User: The target is an Activator of Hsp90 ATPase homologue 1/2-like C-terminal domain-containing protein from Flavihumibacter solisilvae: MSRFMFAETTIIIHAERGRVWDILVSPDYIRSWDDLPKDFNESRLEMGTEIKWTIEPDKFTTLTVTAWEPEQYLQQSLYVSTWEKLPSPGDIAYHYILKDNGTTTLLSIRVGDFSLLSNGESFYEASVEFADRAAQKIKELAEA

The starting design is a 68-residue minibinder: SRAKAEARAVFELLGRIIAGLYEKAVERAIERNGTPELNEEEWEEYMREVLDIILHMGPELQRAARQL

Predicted structure:
Amino acid sequence: MSRFMFAETTIIIHAERGRVWDILVSPDYIRSWDDLPKDFNESRLEMGTEIKWTIEPDKFTTLTVTAWEPEQYLQQSLYVSTWEKLPSPGDIAYHYILKDNGTTTLLSIRVGDFSLLSNGESFYEASVEFADRAAQKIKELAEA
Amino acid sequence: SRAKAEARAVFELLGRIIAGLYEKAVERAIERNGTPELNEEEWEEYMREVLDIILHMGPELQRAARQL
């Protein structure tokens, strides 16, 4: 059945979408639920923003904003420099999906599709742990 | 502290993933060569897979290291 491999979590956050959105796209908040390179100095994410972590010139990871729907949807395409082929935007990405749920927000975090990688299971395992921890931290920030 | 426990969990997860990658490399060696011993090509393939995960988890690893 499934050819798709996405790590996914969905939670209810007792805050409005605008609050949750600000937490997703503001560097000061992102440093609390994820990480940013020390040299990242943008004031806010936006369409096309690239975040790059470099170990060596040819060993790096990027997240690039490739879909942007304020308060509804953020897509950051993942690229790891050791991959043999550059994926198309959104093929392997972090998806943050916000929906109204009455006076609360339903946040879904999906990471994938790792079935496109020969070693995708390992990316999936790492991303399950990330999605769960990030969702919980975002919730804590939003409800504080 | 909770932050320190979360940091340890990230490194423990990395360790489990690396061990799993090694087990898969051994399975490939058996299938391809009839032996659990990795040849040079299989070691390089395994090490590239390990590097891929380290690069993927890099942000989490950097954050975890700062908390330890």

What is the site like?

Advisor: The target offers strands bearing Trp53, Ile55 and Val80, a helical stretch including Phe123, Ala126 and Glu129, and acidic loop residues such as Asp34 and Asp35. All structures and binding effects here are inferred by computation, not observed. The starting design, our first running best, has no reliable placement on the target.

User: What does Asp52→Tyr do in the binder's second helix?

Advisor: It is predicted to be harmful and is dropped. Neither version is placed with confidence, so contacts cannot explain why.

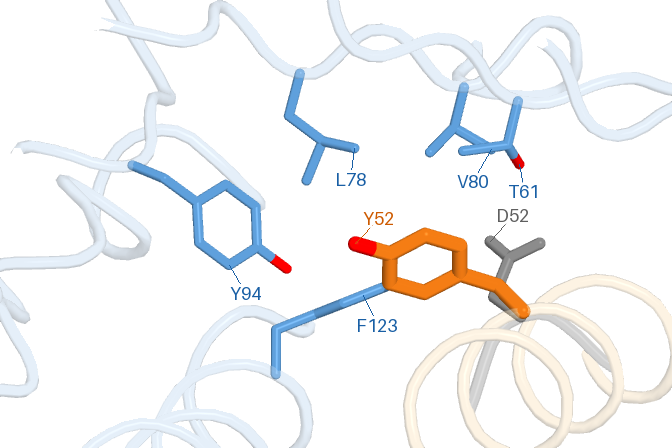
Asp52→Tyr, with the old binder laid onto the new pose, the old side chain gray, the new orange, and target residues including Val80 and Phe123 blue. Dashes in these pictures mark polar contacts in a single prediction; the text follows the consensus of the predictions, so the two can differ.

User: And Glu60→Met, in the same helix?

Advisor: This design is more likely to bind, by the model, and becomes the running best. It now has a credible pose, with Met60 against target Glu129. Removing a negative charge there probably relieves repulsion.

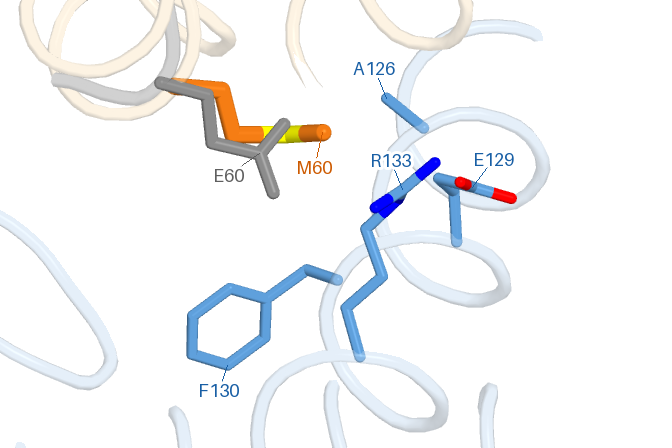
Glu60→Met with target Ala126, Glu129, Phe130 and Arg133.

User: What about Met57→Gly with Arg66→Asp, both in the second helix?

Advisor: The pair is expected to hurt badly. Met57 rested on target Ala126, and Arg66 formed a salt bridge with target Asp35; now the pose is uncertain. Lost packing and charge repulsion could both contribute.

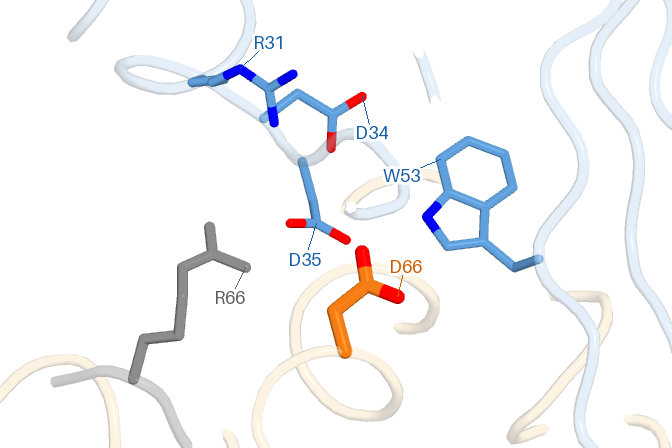
Arg66→Asp, laid onto the earlier design's pose, with target Asp34 and Asp35.

User: How does Leu21→His fare in the first helix?

Advisor: It is predicted to be deleterious. Leu21 only grazed target Ser122, which hardly explains why the variant loses its dependable placement.

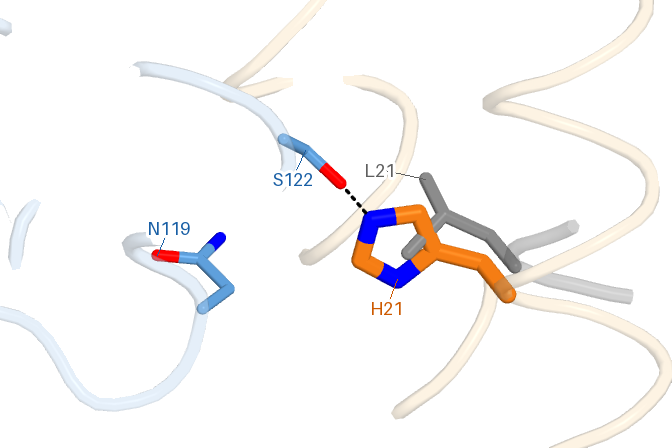
Leu21→His with target Asn119 and Ser122.

User: And Arg63→Lys, in the second helix?

Advisor: It is predicted to be neutral, and Arg63 stays. Arginine hydrogen-bonds to the backbone of target Arg31 and Ser32, while lysine keeps only the Ser32 bond. Both put a positive charge near the target's likewise positive Lys137.

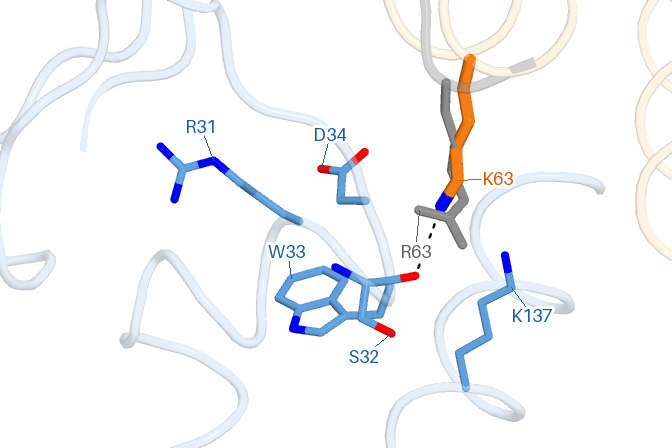
Arg63→Lys with target Arg31, Ser32 and Lys137.

User: What if Leu13→Lys, in the first helix, accompanies Asp52→Tyr?

Advisor: The result is expected to be a much weaker binder, with no trustworthy pose. Leu13 lay against target Glu125 and Glu129, while Asp52 hydrogen-bonded to target Thr82 and Asn119 and touched Phe123. This round cannot apportion the damage.

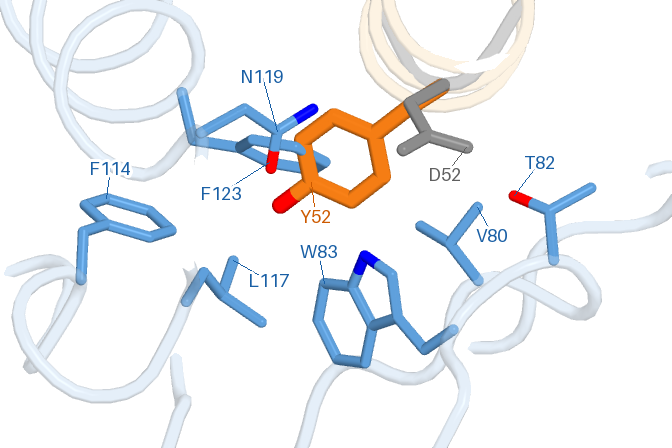
Asp52→Tyr, laid onto the earlier design's pose, with target Thr82, Asn119 and Phe123.

User: What does Arg66→Leu do alone?

Advisor: It is expected to hurt. Leucine cannot form the salt bridge to target Asp35, and the placement becomes doubtful, suggesting that this charge pair helps anchor the helix end.

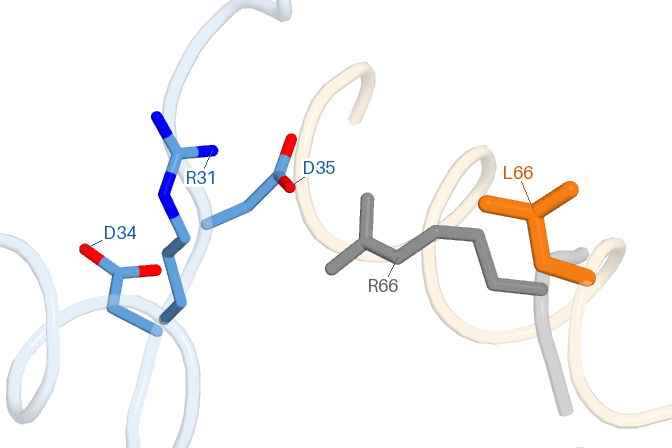
Arg66→Leu with target Arg31, Asp34 and Asp35.

User: And Leu21→Arg?

Advisor: By the model, this variant is less likely to bind. Again the pose is unresolved, and leucine's faint contact with target Ser122 explains little. Since histidine also fares poorly, leucine may support the binder's own fold.

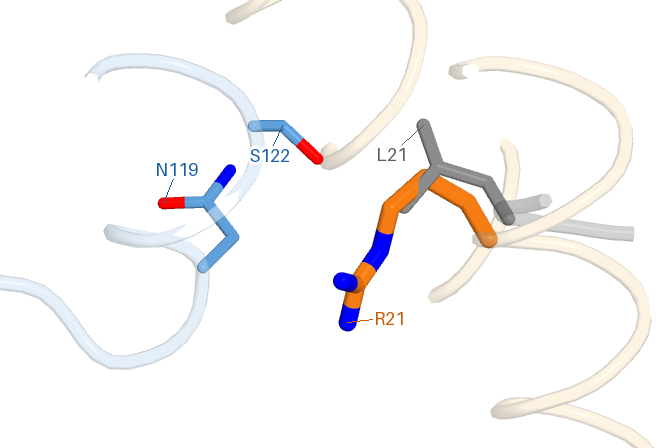
Leu21→Arg with target Asn119 and Ser122.

User: How about Leu55→Met, in the second helix?

Advisor: It is predicted to be harmless, but is not adopted. Methionine keeps leucine's packing against target Ile55, Lys59 and Val80 and its backbone hydrogen bond to Thr61, and adds target Phe60. Elsewhere, target Asn119 gains contact with binder Glu49 but loses its bond to binder Asp52. A similarly sized hydrophobic side chain apparently serves as well.

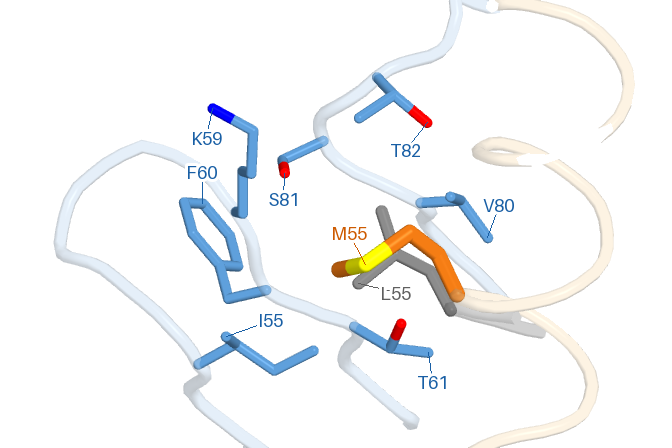
Leu55→Met with target Ile55, Lys59, Phe60 and Val80.

User: And Met57→Arg?

Advisor: This is predicted to be harmful, leaving no convincing pose. Methionine covered target Ala126, a small nonpolar residue that probably makes a poor partner for a bulky charged group.

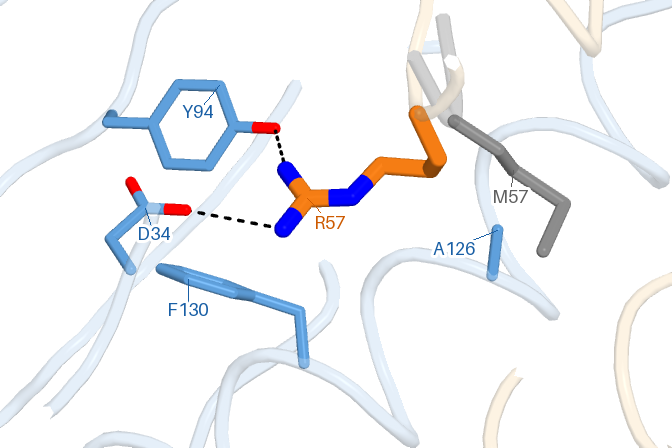
Met57→Arg with target Tyr94, Ala126 and Phe130.

User: What does the neighboring Gly58→Leu do?

Advisor: It is expected to help greatly and joins the running best. Glycine had no consistent target contact, whereas leucine reaches target Trp53 and Ile55, plausibly filling a hydrophobic gap while steadying the helix. Binder His56 and Arg63 gain hydrogen bonds to the backbone of target Phe123 and Asp34, respectively, although binder Glu6 leaves target Arg133.

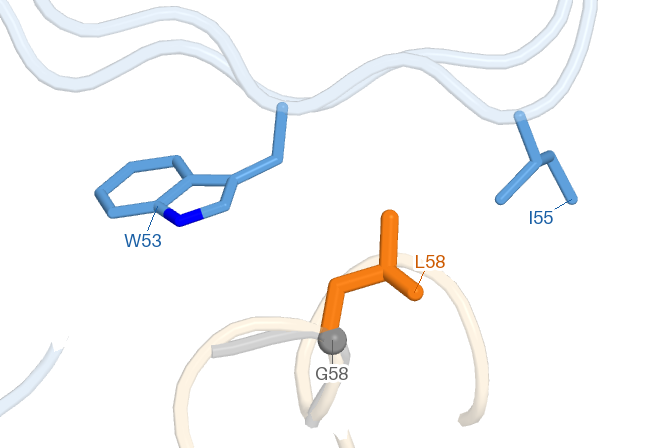
Gly58→Leu with target Trp53 and Ile55.

User: And Pro59→Ile, one position along?

Advisor: The design becomes far less likely to bind, by the model. Proline sat against target Trp53, and with isoleucine the binder cannot be placed reliably. Proline often disrupts helices, but here its compact ring or backbone geometry may suit the site.

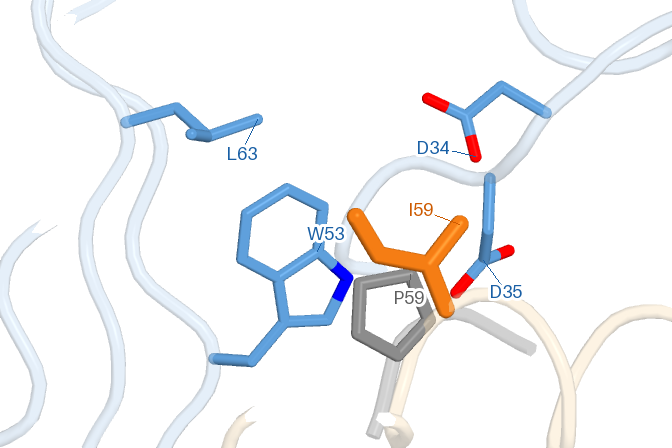
Pro59→Ile with target Asp34, Asp35 and Trp53.

User: What about Leu58→Gln with Met60→Ser?

Advisor: Together they are predicted to be strongly deleterious. Gln58 still meets target Trp53 and Ile55, while Ser60 trades methionine's packing against target Glu129 and Phe130 for a hydrogen bond to Arg133. Reduced hydrophobic burial is a likely cause, though neither substitution is isolated.

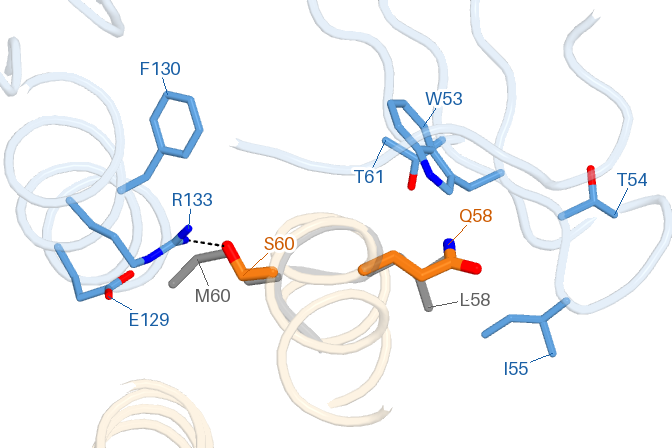
Leu58→Gln and Met60→Ser with target Trp53, Ile55, Phe130 and Arg133.

User: And Leu58→Lys alone?

Advisor: This is expected to be a much weaker binder. Lysine keeps target Ile55 but loses Trp53. Binder His56 loses its bond to target Phe123, and binder Arg63 its bonds to target Arg31 and Asp34, now merely resting against the latter. Position 58 appears to need nonpolar bulk.

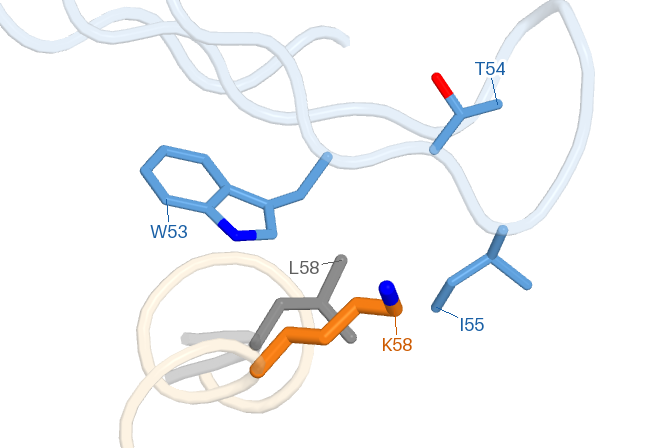
Leu58→Lys with target Trp53, Thr54 and Ile55.

User: How does Leu51→Pro fare in the second helix?

Advisor: It is predicted to be very harmful. Leucine lay against target Lys59 and Thr82, while proline makes no lasting contact and may distort the helix. Binder Glu49 picks up target Asn119, but binder Leu13 loses target Glu125.

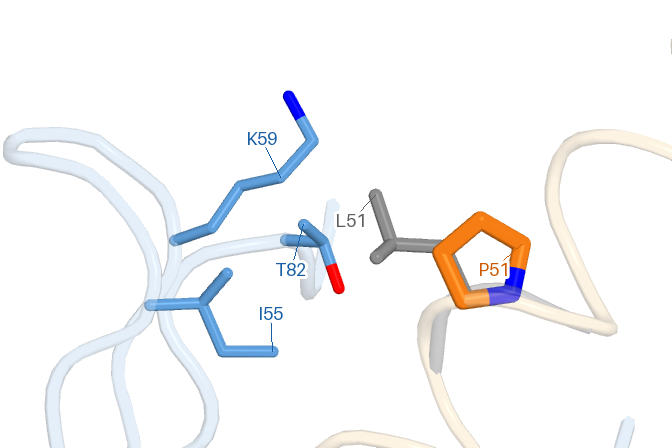
Leu51→Pro with target Ile55, Lys59 and Thr82.

User: And Ile17→Ser, in the first helix, with Arg63→Pro?

Advisor: They are expected to hurt severely. Ile17 covered target Ser122, Glu125 and Ala126, whereas serine just brushes Glu125. Pro63 touches target Asp35 but lacks arginine's bonds to the backbone of Arg31, Ser32 and Asp34. Binder Leu13 gains target Ala126, and binder Met60 loses target Phe130. Either substitution could be responsible.

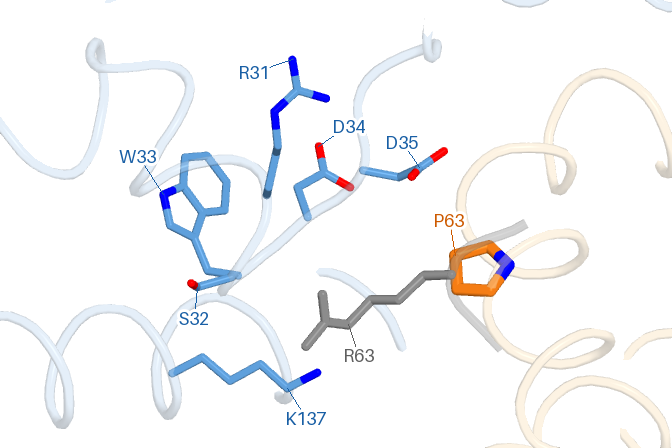
Arg63→Pro with target Arg31, Ser32, Asp34 and Asp35.

User: What about Ala19→Glu in the first helix with Gln62→Arg in the second?

Advisor: The pair is predicted to be beneficial, and both enter the running best. Position 19 makes no steady contact either way. Gln62 only skimmed target Asp35 and Trp53; arginine packs against both, forms a salt bridge with Asp35 and hydrogen-bonds to the target's Leu36 backbone. Binder Arg48 also gains a salt bridge to target Glu84, and binder Ile53 meets target Phe123. Arg62 looks the likelier contributor, but is not tested alone.

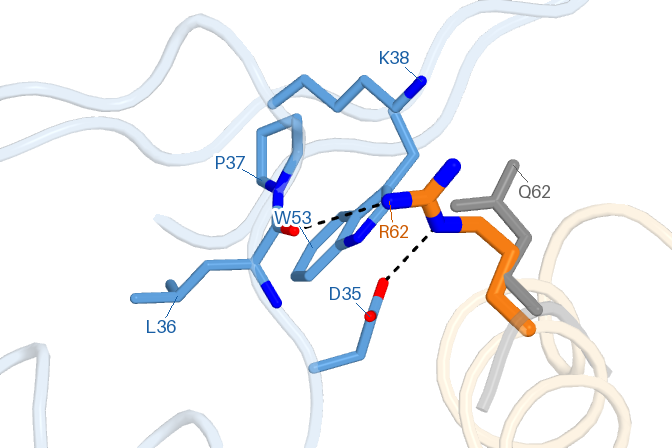
Gln62→Arg with target Asp35, Leu36 and Trp53.

User: And Leu55→Val?

Advisor: A weaker binder is expected. Valine retains target Lys59, Phe60 and Val80 and adds packing against Thr61, but loses target Ile55 and Thr82. Binder His56 loses its bonds to target Phe123 and Ser127, though binder Met60 gains target Ala126. Valine probably lacks the reach of leucine or methionine.

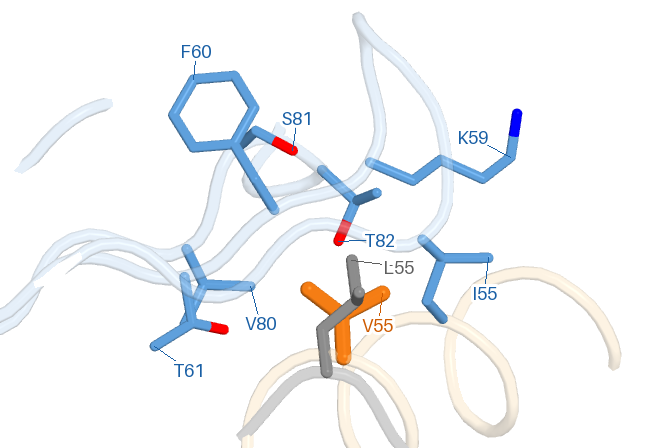
Leu55→Val with target Ile55, Thr61, Val80 and Thr82.

User: What do Ile17→Asp and Leu55→Tyr do together?

Advisor: By the model, they make binding far less likely, and no clear pose remains. Aspartate may be repelled by target Glu125, which Ile17 touched, and tyrosine may crowd leucine's niche between target Ile55 and Val80. Their effects cannot be separated.

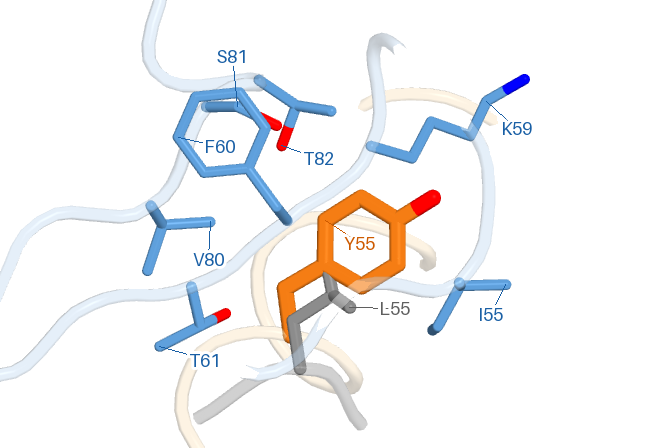
Leu55→Tyr with target Ile55, Lys59, Phe60 and Val80.

User: Which design comes out best overall?

Advisor: The one carrying Ala19→Glu, Gly58→Leu, Glu60→Met and Gln62→Arg, which has a confidently modelled interface and is expected to be a much stronger binder than the start: SRAKAEARAVFELLGRIIEGLYEKAVERAIERNGTPELNEEEWEEYMREVLDIILHMLPMLRRAARQL

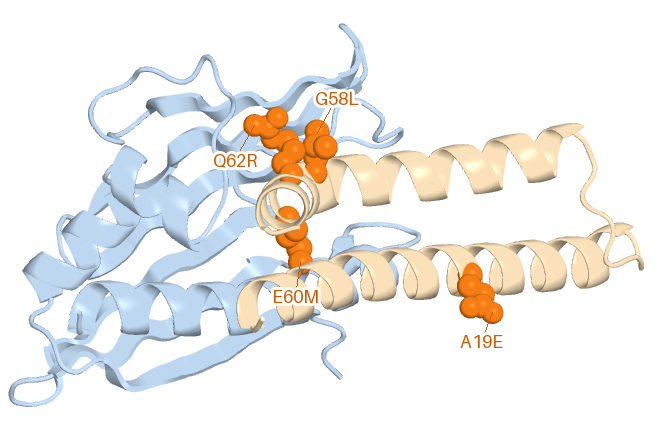
The final complex, with the target pale blue, the binder pale orange and side chains that differ from the start as orange spheres.

User: So what does this target want from a binder?

Advisor: The predictions favor a second helix with a hydrophobic center: Leu58 and Pro59 against target Trp53, leucine or methionine at 55 by target Ile55 and Val80, Leu51 by target Thr82, Met57 on target Ala126, and Met60 against target Glu129 and Phe130. From the first helix, Leu13 and Ile17 add packing around target Glu125.

Around that center, they favor polar partners: arginines at 62 and 66 for target Asp35, Arg48 for target Glu84, arginine or lysine at 63 for the target's Ser32 backbone, and hydrogen bonds from Asp52 and His56 to target Thr82 and Ser127, respectively.

They disfavor positive charge at binder positions 57 and 58, glutamate at 60, valine at 55, tyrosine at 52 and proline at 51. They also favor keeping Pro59 and Leu21, even though that leucine scarcely meets the target.